Shaping a nanobody to an acidic face of Burkholderia CdiI

How can a binder cover exposed hydrophobic side chains when they sit among carboxylates that are costly to strip of water? That was the problem posed by this site, a mostly helical surface on a CdiI immunity protein domain-containing protein from Burkholderia. Every structure and binding effect described here came from a model, and none is an experimental finding.

Target sequence: MDTKHVELDQFISIYFGQDFDLFGNTIPEIVADYVSSSTEAERKKLLFDIDEFISLHPTDMEDAFENQFGKWFGVDLWGHTAKSFLEEIKRLLP

Starting nanobody (VHH): QVQLVESGGGPVEAGGSLRLSCAASGRTDDIKYMAWFRQAPGKEREFLSVLNWKTGRTSIADSVKGRFTMSRDPAKITVYLQMNGLKPEDTAVYYCAAASNPASLLYYPDSDGADWGQGTQVTVSS

Computed backbone of the complex, before any changes:
């Protein structure tokens, strides 16, 4: 069982999974819904998971992200690279 | 706590329709998502549909897409499940659930993070 980045995995699986349009049609809408539904501790853990993922993949981030999420999550369909997506999520977190 | 009361179940012939209702009461200002599940005898509980209370947006499971539709009446704090083209395999107890965190419905439905109704029986005869 891979326990690293548990909050990031849960976040992407729920909010950008097959039911994403439950939360909104744009990344800012979806993140706003997450913020309204989550605790401060959960949001801090998500931010930590994002920072840790970025720090672990300084030269291979796109491949690592694709390997972990790309089977079902098309970040390019949202107009982003893995790096720009993670940075956008961070920017939207309070 | 939120109290949820399902109604509208009963016997129905194959091909028929039913509309289930779930009325919420108690501390309803914490509700952000409401969902329908079902459980047939000897099977695991199956997710059917979820509604975002603030926006009215819904998502529905592929297995019932095109036959089942979820909606709400915000004045009555009530959600509905419209079921058309019913089949004997739709026979189950249908449960309403409510949560403030969508993970309690979509990721960890077996946790204690959601409030659940007691269920209403739907029986579809051939």
């Amino acid at each position: 069982m891979d326990t690293k980045h548990v909050e990031l995995d849960q976040f992407i699986s729920i909010y950008f999974g097959q039911d994403f349009d439950l939360f909104g049609n744009t990344i800012p809408e979806i993140v706003a819904d997450y913020v309204s539904s989550s605790t401060e501790a959960e949001r801090k853990k998500l931010l930590f998971d994002i920072d840790e993922f970025i720090s672990l993949h300084p030269t291979d981030m796109e491949d690592a992200f694709e390997n972990q999420f790309g089977k079902w999550f098309g970040v390019d369909l949202w107009g982003h690279t893995a790096k720009s997506f993670l940075e956008e999520i961070k920017r939207l977190l309070p | 706590q939120v109290q949820l009361v399902e109604s509208g179940g009963g016997p129905v012939e194959a091909g028929g329709s039913l509309r289930l209702s779930c009325a919420a009461s108690g501390r309803t200002d914490d509700i952000k998502y409401m969902a329908w599940f079902r459980q047939a005898p000897g099977k695991e509980r199956e997710f059917l549909s979820v509604l975002n209370w603030k926006t009215g947006r819904t998502s529905i499971a592929d297995s019932v897409k095109g036959r089942f539709t979820m909606s709400r009446d915000p004045a009555k704090i009530t959600v509905y499940l419209q079921m058309n083209g019913l089949k004997p395999e739709d026979t189950a107890v249908y449960y309403c659930a409510a949560a403030s965190n969508p993970a309690s419905l979509l990721y960890y439905p077996d946790s204690d993070g959601a409030d659940w109704g007691q269920g209403t029986q739907v029986t579809v005869s051939s």

Numbering runs sequentially along each chain and follows no antibody scheme. Mutations were always in the binder, and the residues they are said to touch are the target's. Each step was built on, and compared with, the best design up to that point, which I call the template.

1. R57Y/P102T. Arg57 in CDR2 had hydrogen-bonded to the backbone of target Asp21 and lain against Leu22 and Gly24, while Pro102 in CDR3 rested on Ile14, Tyr15 and Phe23. With both mutations in, predicted affinity was far lower, and the starting design remained the template. No reliable complex emerged. Losing arginine's reach or proline's rigid, nonpolar ring could each have been responsible.

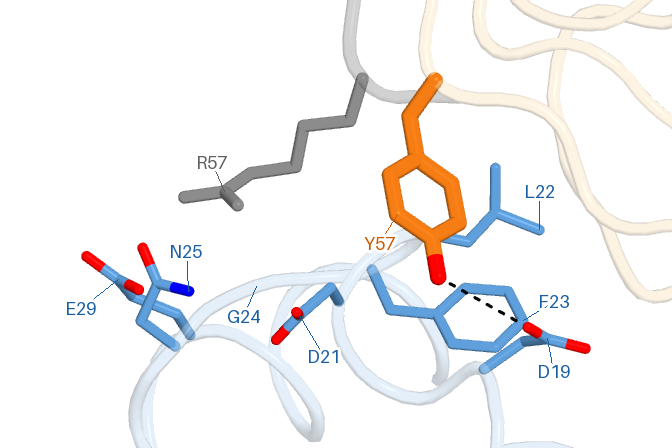
R57Y near target Asp21, Leu22 and Gly24, with the old side chain gray, the new one orange and target residues blue. The close-ups each come from a single predicted structure, whose polar contacts are dashed; the description keeps to bonds found in a majority of the models.

2. K32R/A103K/Y107L. Lys32 in CDR1 had hydrogen-bonded to the target's Ser36 backbone. In CDR3, Ala103 had grazed Gln10 and Ile14, and Tyr107 had hydrogen-bonded to Asp9 and covered Gln10, Ser13 and Ile14. The variant's predicted affinity came out ahead, making it the template. Lys103 formed salt bridges with Glu7 and Glu42, hydrogen-bonded to Gln10 and packed against Gln10 and Ile14. Leu107 retained Gln10 and Ile14, and Arg32 lay on Ser36 and Ser37. Binder Asn101 also gained a hydrogen bond to Glu42, and Tyr108 settled against Gln10. Lysine's greasy stem and charged tip plausibly suited this mixed patch, though its contribution was not isolated.

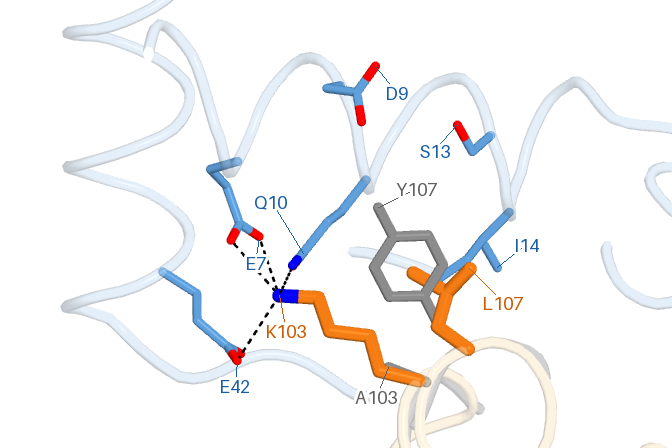
Y107L and A103K beside target Glu7, Gln10, Ile14 and Glu42.

3. S59Y/Y108R. Ser59 in CDR2 had both packed against and hydrogen-bonded to target Asp19, and Tyr108 in CDR3 had done likewise with Gln10. The predicted binding call was a loss, so the template stood. Tyr59 touched Asp19 without the hydrogen bond, and Arg108 found no lasting partner. Either loss could have mattered.

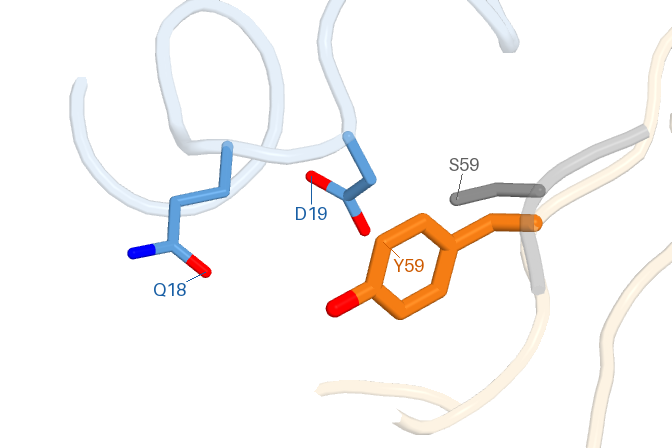
S59Y next to target Gln18 and Asp19.

4. R32S/Y108W. Arg32 had lain on target Ser36 and Ser37, and Tyr108 had held Gln10. The model judged the pair inconsequential, and it was not kept. Ser32 only brushed Ser37 and Trp108 only brushed Gln10, while binder Lys54 picked up a salt bridge with target Asp33. Either the old contacts were worth little or the new bridge offset them.

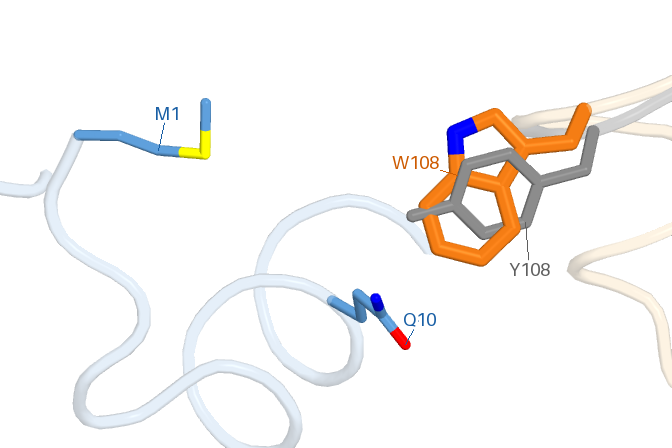
Y108W with target Met1 and Gln10.

5. L51Y/N52H/P102I. In CDR2, Leu51 had scarcely reached target Leu22, whereas Asn52 packed against it and hydrogen-bonded to its backbone and to Asp33. Pro102 had sat on Ile14, Tyr15 and Phe23. Once these were in the sequence, predicted affinity was much lower. Tyr51 stayed marginal, Ile102 kept proline's partners, and His52 kept everything except the backbone bond. Binder Arg32 gained a salt bridge with Asp33, and Tyr108 stopped packing on Gln10. The missing backbone bond was one suspect, and a loop loosened by removing proline was another.

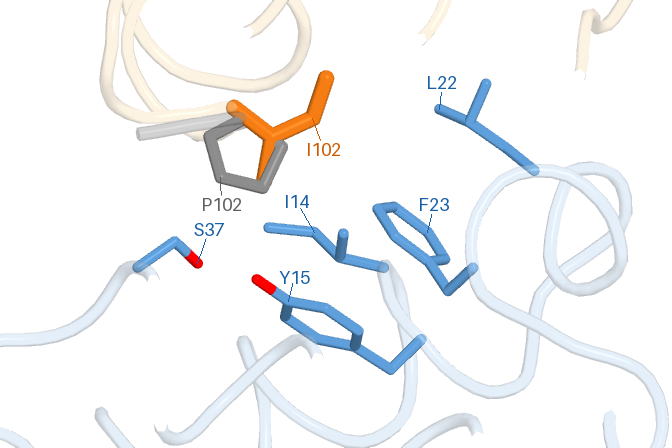
P102I among target Ile14, Tyr15 and Phe23.

6. Y33W/K103M. Binder Tyr33 in CDR1 had covered target Leu22 and Phe23 and hydrogen-bonded to Asp33, while Lys103 had bridged Glu7 and Glu42. Against the template, computed affinity came out far behind. The model could not place the binder with confidence. Methionine has a lysine-like stem but no charge, so it presumably could not satisfy the glutamates, and tryptophan's bulk may have added trouble.

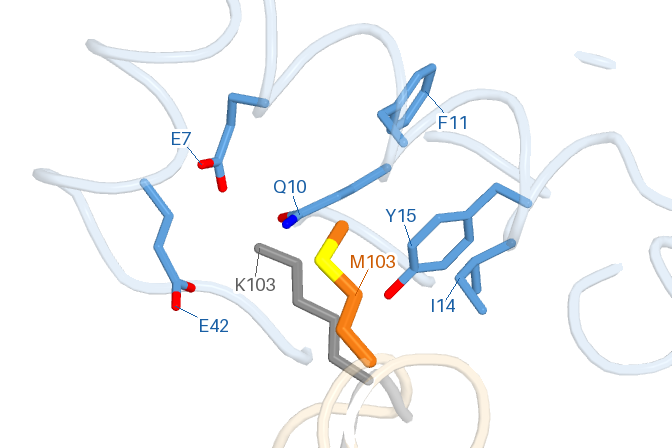
K103M facing target Glu7, Gln10, Ile14 and Glu42.

7. Y33H/K103G. The same residues changed, Tyr33 from its seat on target Leu22 and Phe23 and Lys103 from between the glutamates. The predicted call was a large loss. His33 retained only Leu22, and Gly103 hardly reached Ile14. Binder Leu106 met Phe23, but Asn101 lost Glu42, and Leu107 and Tyr108 no longer packed on Gln10. That spread suggested CDR3 had shifted without its lysine.

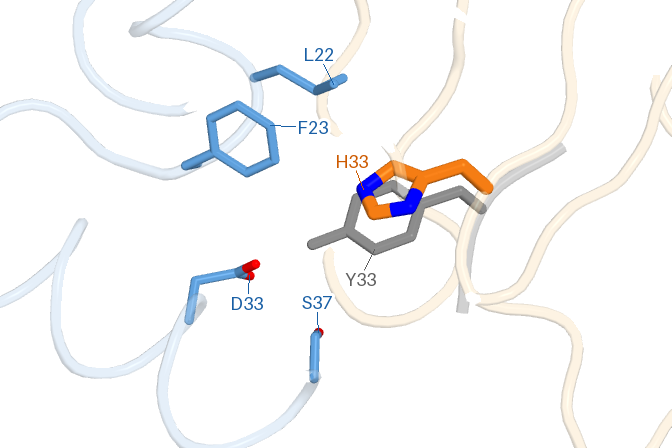
Y33H beside target Leu22, Phe23 and Asp33.

8. R32T/K103R. Arg32 had contacted target Ser36 and Ser37, and Lys103 had engaged Glu7, Gln10, Ile14 and Glu42. The modelled verdict was little change, and the template stayed. Thr32 made no persistent contact. Arg103 kept the Glu7 salt bridge and the Gln10 hydrogen bond, and binder Lys54 hydrogen-bonded to Ser36. Positive charge at 103 apparently mattered more than lysine's exact fit.

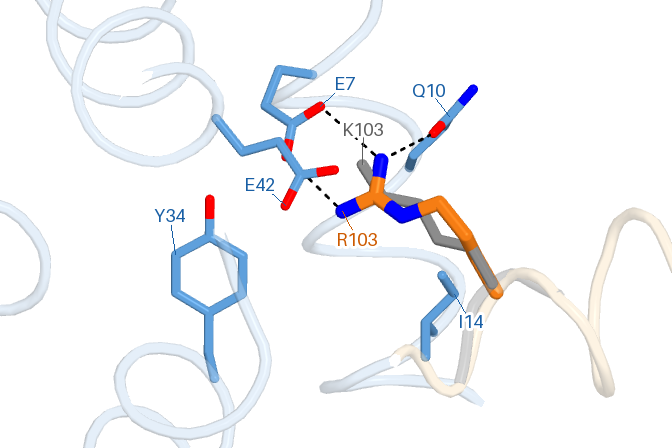
K103R with target Glu7, Gln10 and Glu42.

9. Y33F/Y108F. Tyr33 had packed on target Leu22 and Phe23 and hydrogen-bonded to Asp33, and Tyr108 had made both kinds of contact with Gln10. With the phenylalanines in, predicted affinity was higher, and this became the template. Both rings kept their packing and gave up their hydrogen bonds. At least one hydroxyl may have cost more to desolvate than it repaid.

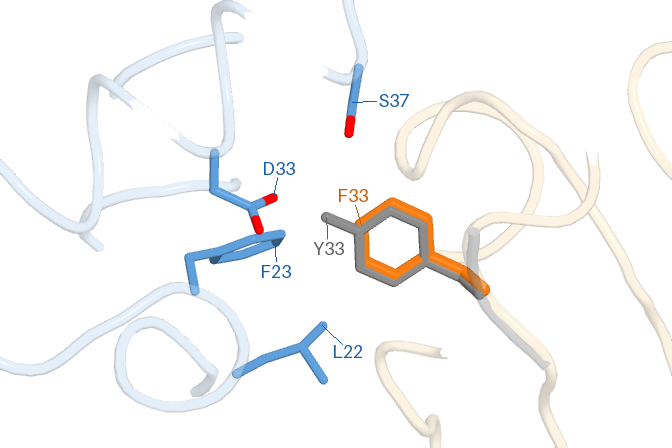
Y33F against target Leu22 and Phe23, near Asp33 and Ser37.

10. R32K/S59K/K103Q. Arg32 by now only skimmed target Ser36 and Ser37, Ser59 hydrogen-bonded to Asp19, and Lys103 paired with Glu7 and Glu42. The variant's predicted affinity trailed the template badly. Lys32 remained peripheral, and Lys59 formed salt bridges with Asp19 and Asp21 while touching Leu22. Gln103 merely grazed Ile14 and Glu42, and binder Asn101 lost its bond to Glu42. New charge pairs at 59 seemingly could not replace those at 103.

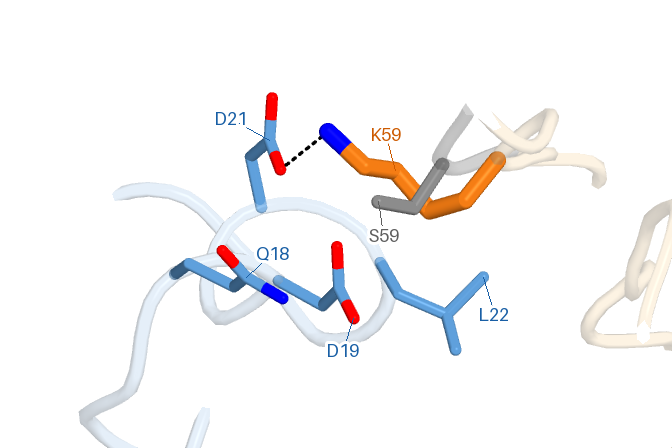
S59K near target Asp19, Asp21 and Leu22.

11. L107P/F108V. Leu107 had packed against target Gln10 and Ile14, and Phe108 against Gln10. The computed call was a heavy loss. Neither replacement stayed in touch with the target. Both were probably too short to reach the helix, and proline may also have bent the loop.

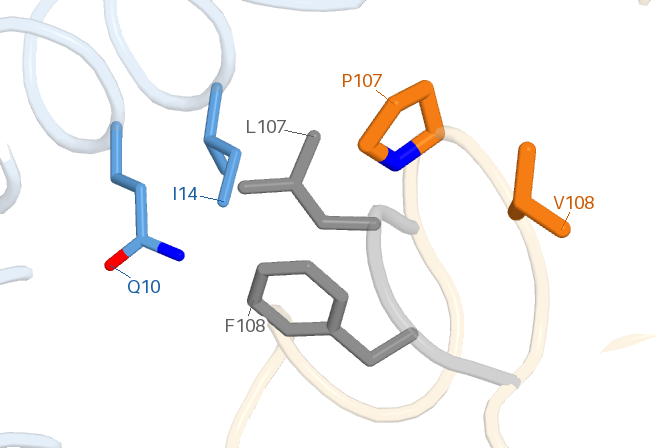
L107P and F108V opposite target Gln10 and Ile14.

12. F33L/L51R/N52F. All three residues had met target Leu22: Phe33 along with Phe23, Leu51 faintly, and Asn52 while hydrogen-bonding to its backbone and Asp33. The model rated the set severely detrimental. It gave no trustworthy arrangement to inspect. A phenyl ring cannot reproduce asparagine's hydrogen bonds, but the other mutations could have shared the blame.

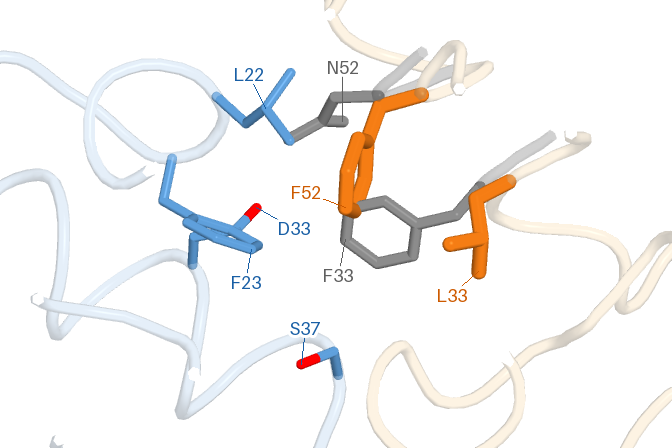
N52F and F33L around target Leu22, Phe23 and Asp33.

13. K103A/L107Y. Lys103 had held target Glu7, Glu42, Gln10 and Ile14, with Leu107 alongside on the latter two. Once the starting residues were back, predicted affinity fell sharply. Ala103 made only glancing contact. Tyr107 regained its Asp9 hydrogen bond and packed on Gln10 and Ile14, while binder Phe108 left Gln10. Since Arg32 was still present, this pointed to the CDR3 pair as the likely source of the gain in step 2.

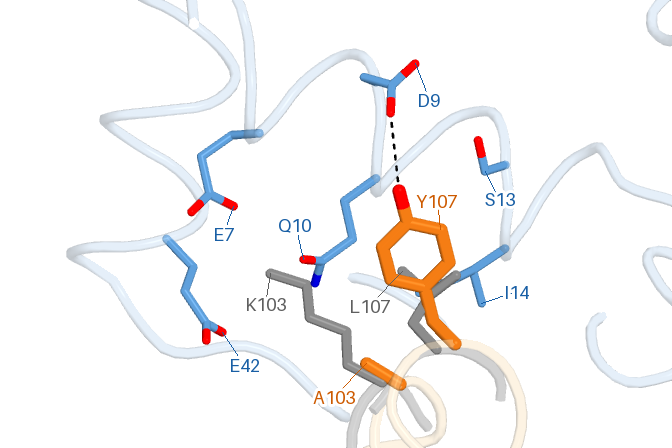
K103A and L107Y with target Glu7, Asp9, Gln10, Ile14 and Glu42.

14. L51K/R57V/K103H. Leu51 had been at the fringe of target Leu22. Arg57 had bound the stretch from Asp21 to Gly24 and now also formed a salt bridge with Glu29, while Lys103 paired with Glu7 and Glu42. Modelled affinity came out well behind the template. No dependable pose resulted. Valine and mostly neutral histidine presumably left both acidic patches without a counter-charge.

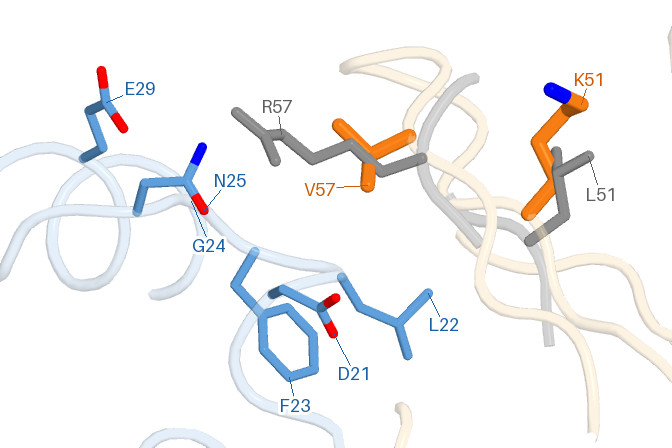
R57V and L51K near target Asp21, Leu22, Gly24 and Glu29.

15. N52V/L107N. Asn52 had hydrogen-bonded to the target's Leu22 backbone and Asp33, and Leu107 had covered Gln10 and Ile14. The predicted call was a steep loss. The complex was too uncertain to read. The pair put a nonpolar group where hydrogen bonds had been and an amide where hydrophobic packing had been, so both were plausible mismatches.

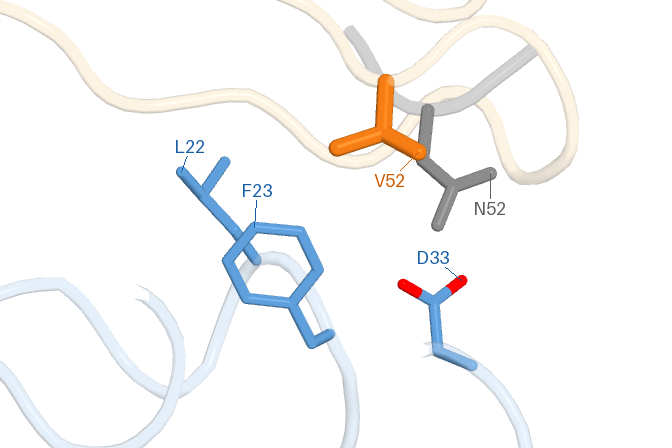
N52V beside target Leu22, Phe23 and Asp33.

16. F33W/N52T. Phe33 had rested on target Leu22 and Phe23, and Asn52 had linked the Leu22 backbone with Asp33. The computed verdict was strongly detrimental. Trp33 kept the ring's partners, but Thr52 lost the hydrogen bonds and barely met Leu22. Elsewhere in the binder, Val50 left Leu22, Ser59 moved onto it, and Arg57 lost Gly24 while gaining a salt bridge with Asp21. Threonine's short reach or tryptophan's size may have displaced CDR2.

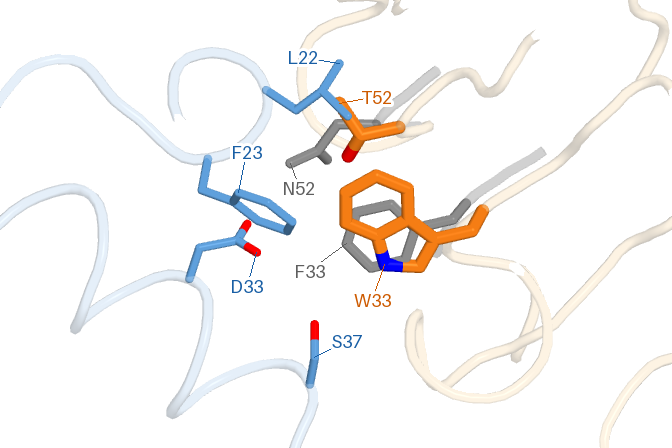
F33W and N52T with target Leu22, Phe23 and Asp33.

17. N52L/L107T. Asn52 had supplied packing and hydrogen bonds around target Leu22 and Asp33, and Leu107 had lain on Gln10 and Ile14. With these mutations in, expected affinity was far lower. Leu52 kept only the packing, and Thr107 had no stable contact. Binder Arg32 gained Asp33 and Ser37 and Leu105 gained Phe23, but Pro102 slipped off Ile14 and Phe23, and Asn101 lost Glu42. Leucine is close to asparagine in size, so the amide itself probably mattered, although the change at 107 confounded this.

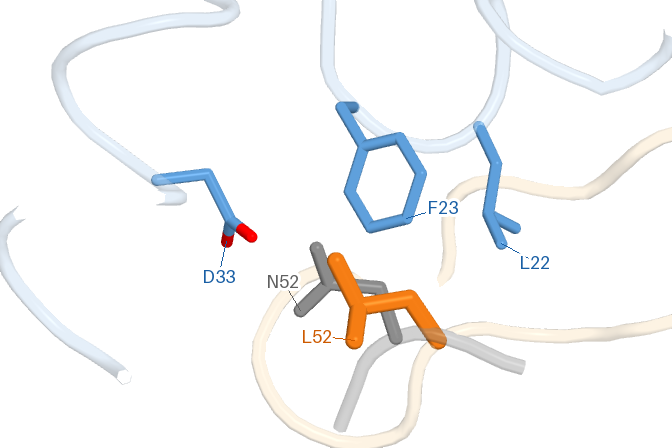
N52L next to target Leu22, Phe23 and Asp33.

18. K54N/N101S. Lys54 in CDR2 had no consistent target partner, and Asn101 in CDR3 had hydrogen-bonded to Glu42. The variant's predicted affinity came out ahead, and it became the template. Asn54 likewise made no lasting contact, and Ser101 just brushed Ser37. The contacts did not explain the improvement.

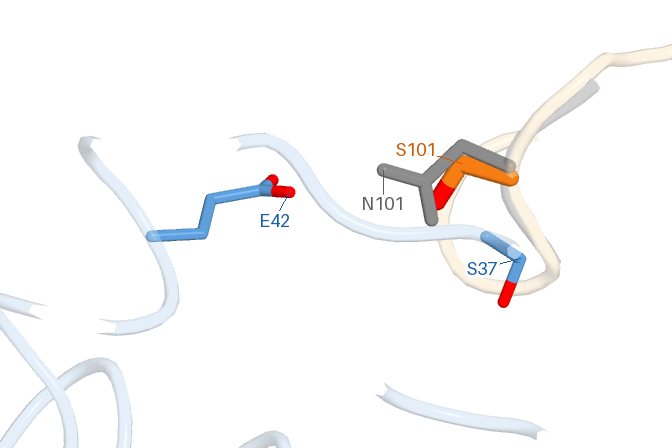
N101S near target Ser37 and Glu42.

19. R57L/K103L. Arg57 had engaged the target's Asp21 backbone, Leu22, Gly24 and Glu29, and Lys103 had engaged Glu7, Gln10, Ile14 and Glu42. The predicted call was a major loss, leaving the template unchanged. Leu57 still packed on Leu22 and Leu103 on Gln10 and Ile14, and binder Leu106 reached Ile14. The polar bonds at both positions were gone, suggesting that packing alone was insufficient.

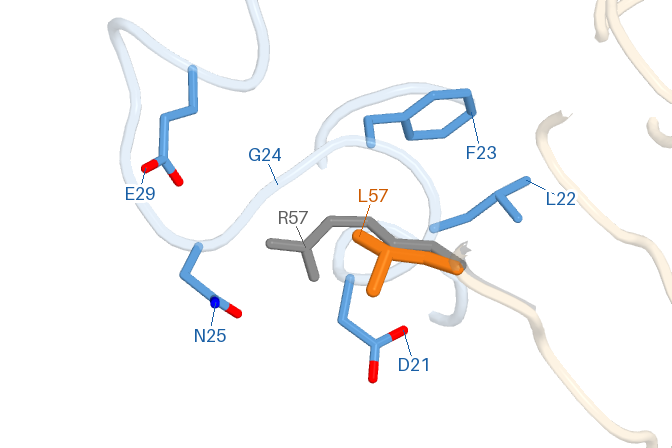
R57L beside target Asp21, Leu22, Gly24 and Glu29.

The best design overall came from step 18 and carried K32R/Y33F/K54N/N101S/A103K/Y107L/Y108F. Its predicted binding was far better than that of the start, and its interface was modelled with confidence.

Final sequence: QVQLVESGGGPVEAGGSLRLSCAASGRTDDIRFMAWFRQAPGKEREFLSVLNWNTGRTSIADSVKGRFTMSRDPAKITVYLQMNGLKPEDTAVYYCAAASSPKSLLLFPDSDGADWGQGTQVTVSS

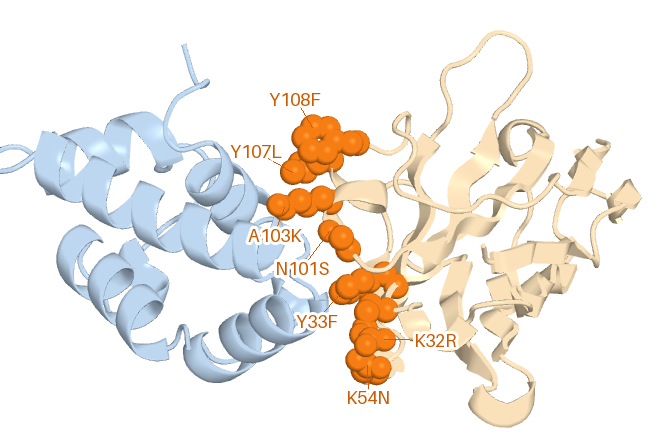
The final complex, with the target pale blue, the binder pale orange and side chains that differ from the start as orange spheres.

What the predictions favored was nonpolar cover for the target's hydrophobic center, with long cations reaching the acids around it. On the binder, that meant Phe33 over Leu22 and Phe23, Val50 against Leu22, and Pro102 on Ile14, Tyr15 and Phe23. Leu107 covered Gln10 and Ile14, with an aromatic ring at 108, preferably phenylalanine, beside it.

The favored polar anchors were Lys103 between target Glu7 and Glu42, with arginine a tolerable substitute, and Arg57 reaching Glu29 and the Asp21 backbone. Asn52 supplied an amide for the Leu22 backbone and Asp33, and the small hydroxyl side chain of Ser59 met Asp19. Position 32 appeared forgiving, and Asn54 and Ser101 were favored together for no visible reason.

The predictions argued against neutral residues at 57 or 103, replacing Asn52 or Pro102, and short or polar side chains at 107. They also discouraged trading an aromatic ring at 33 for leucine, or that ring for histidine or tryptophan. Because mutations always came in groups, these preferences are inferences, best supported at the repeatedly varied positions 52 and 103.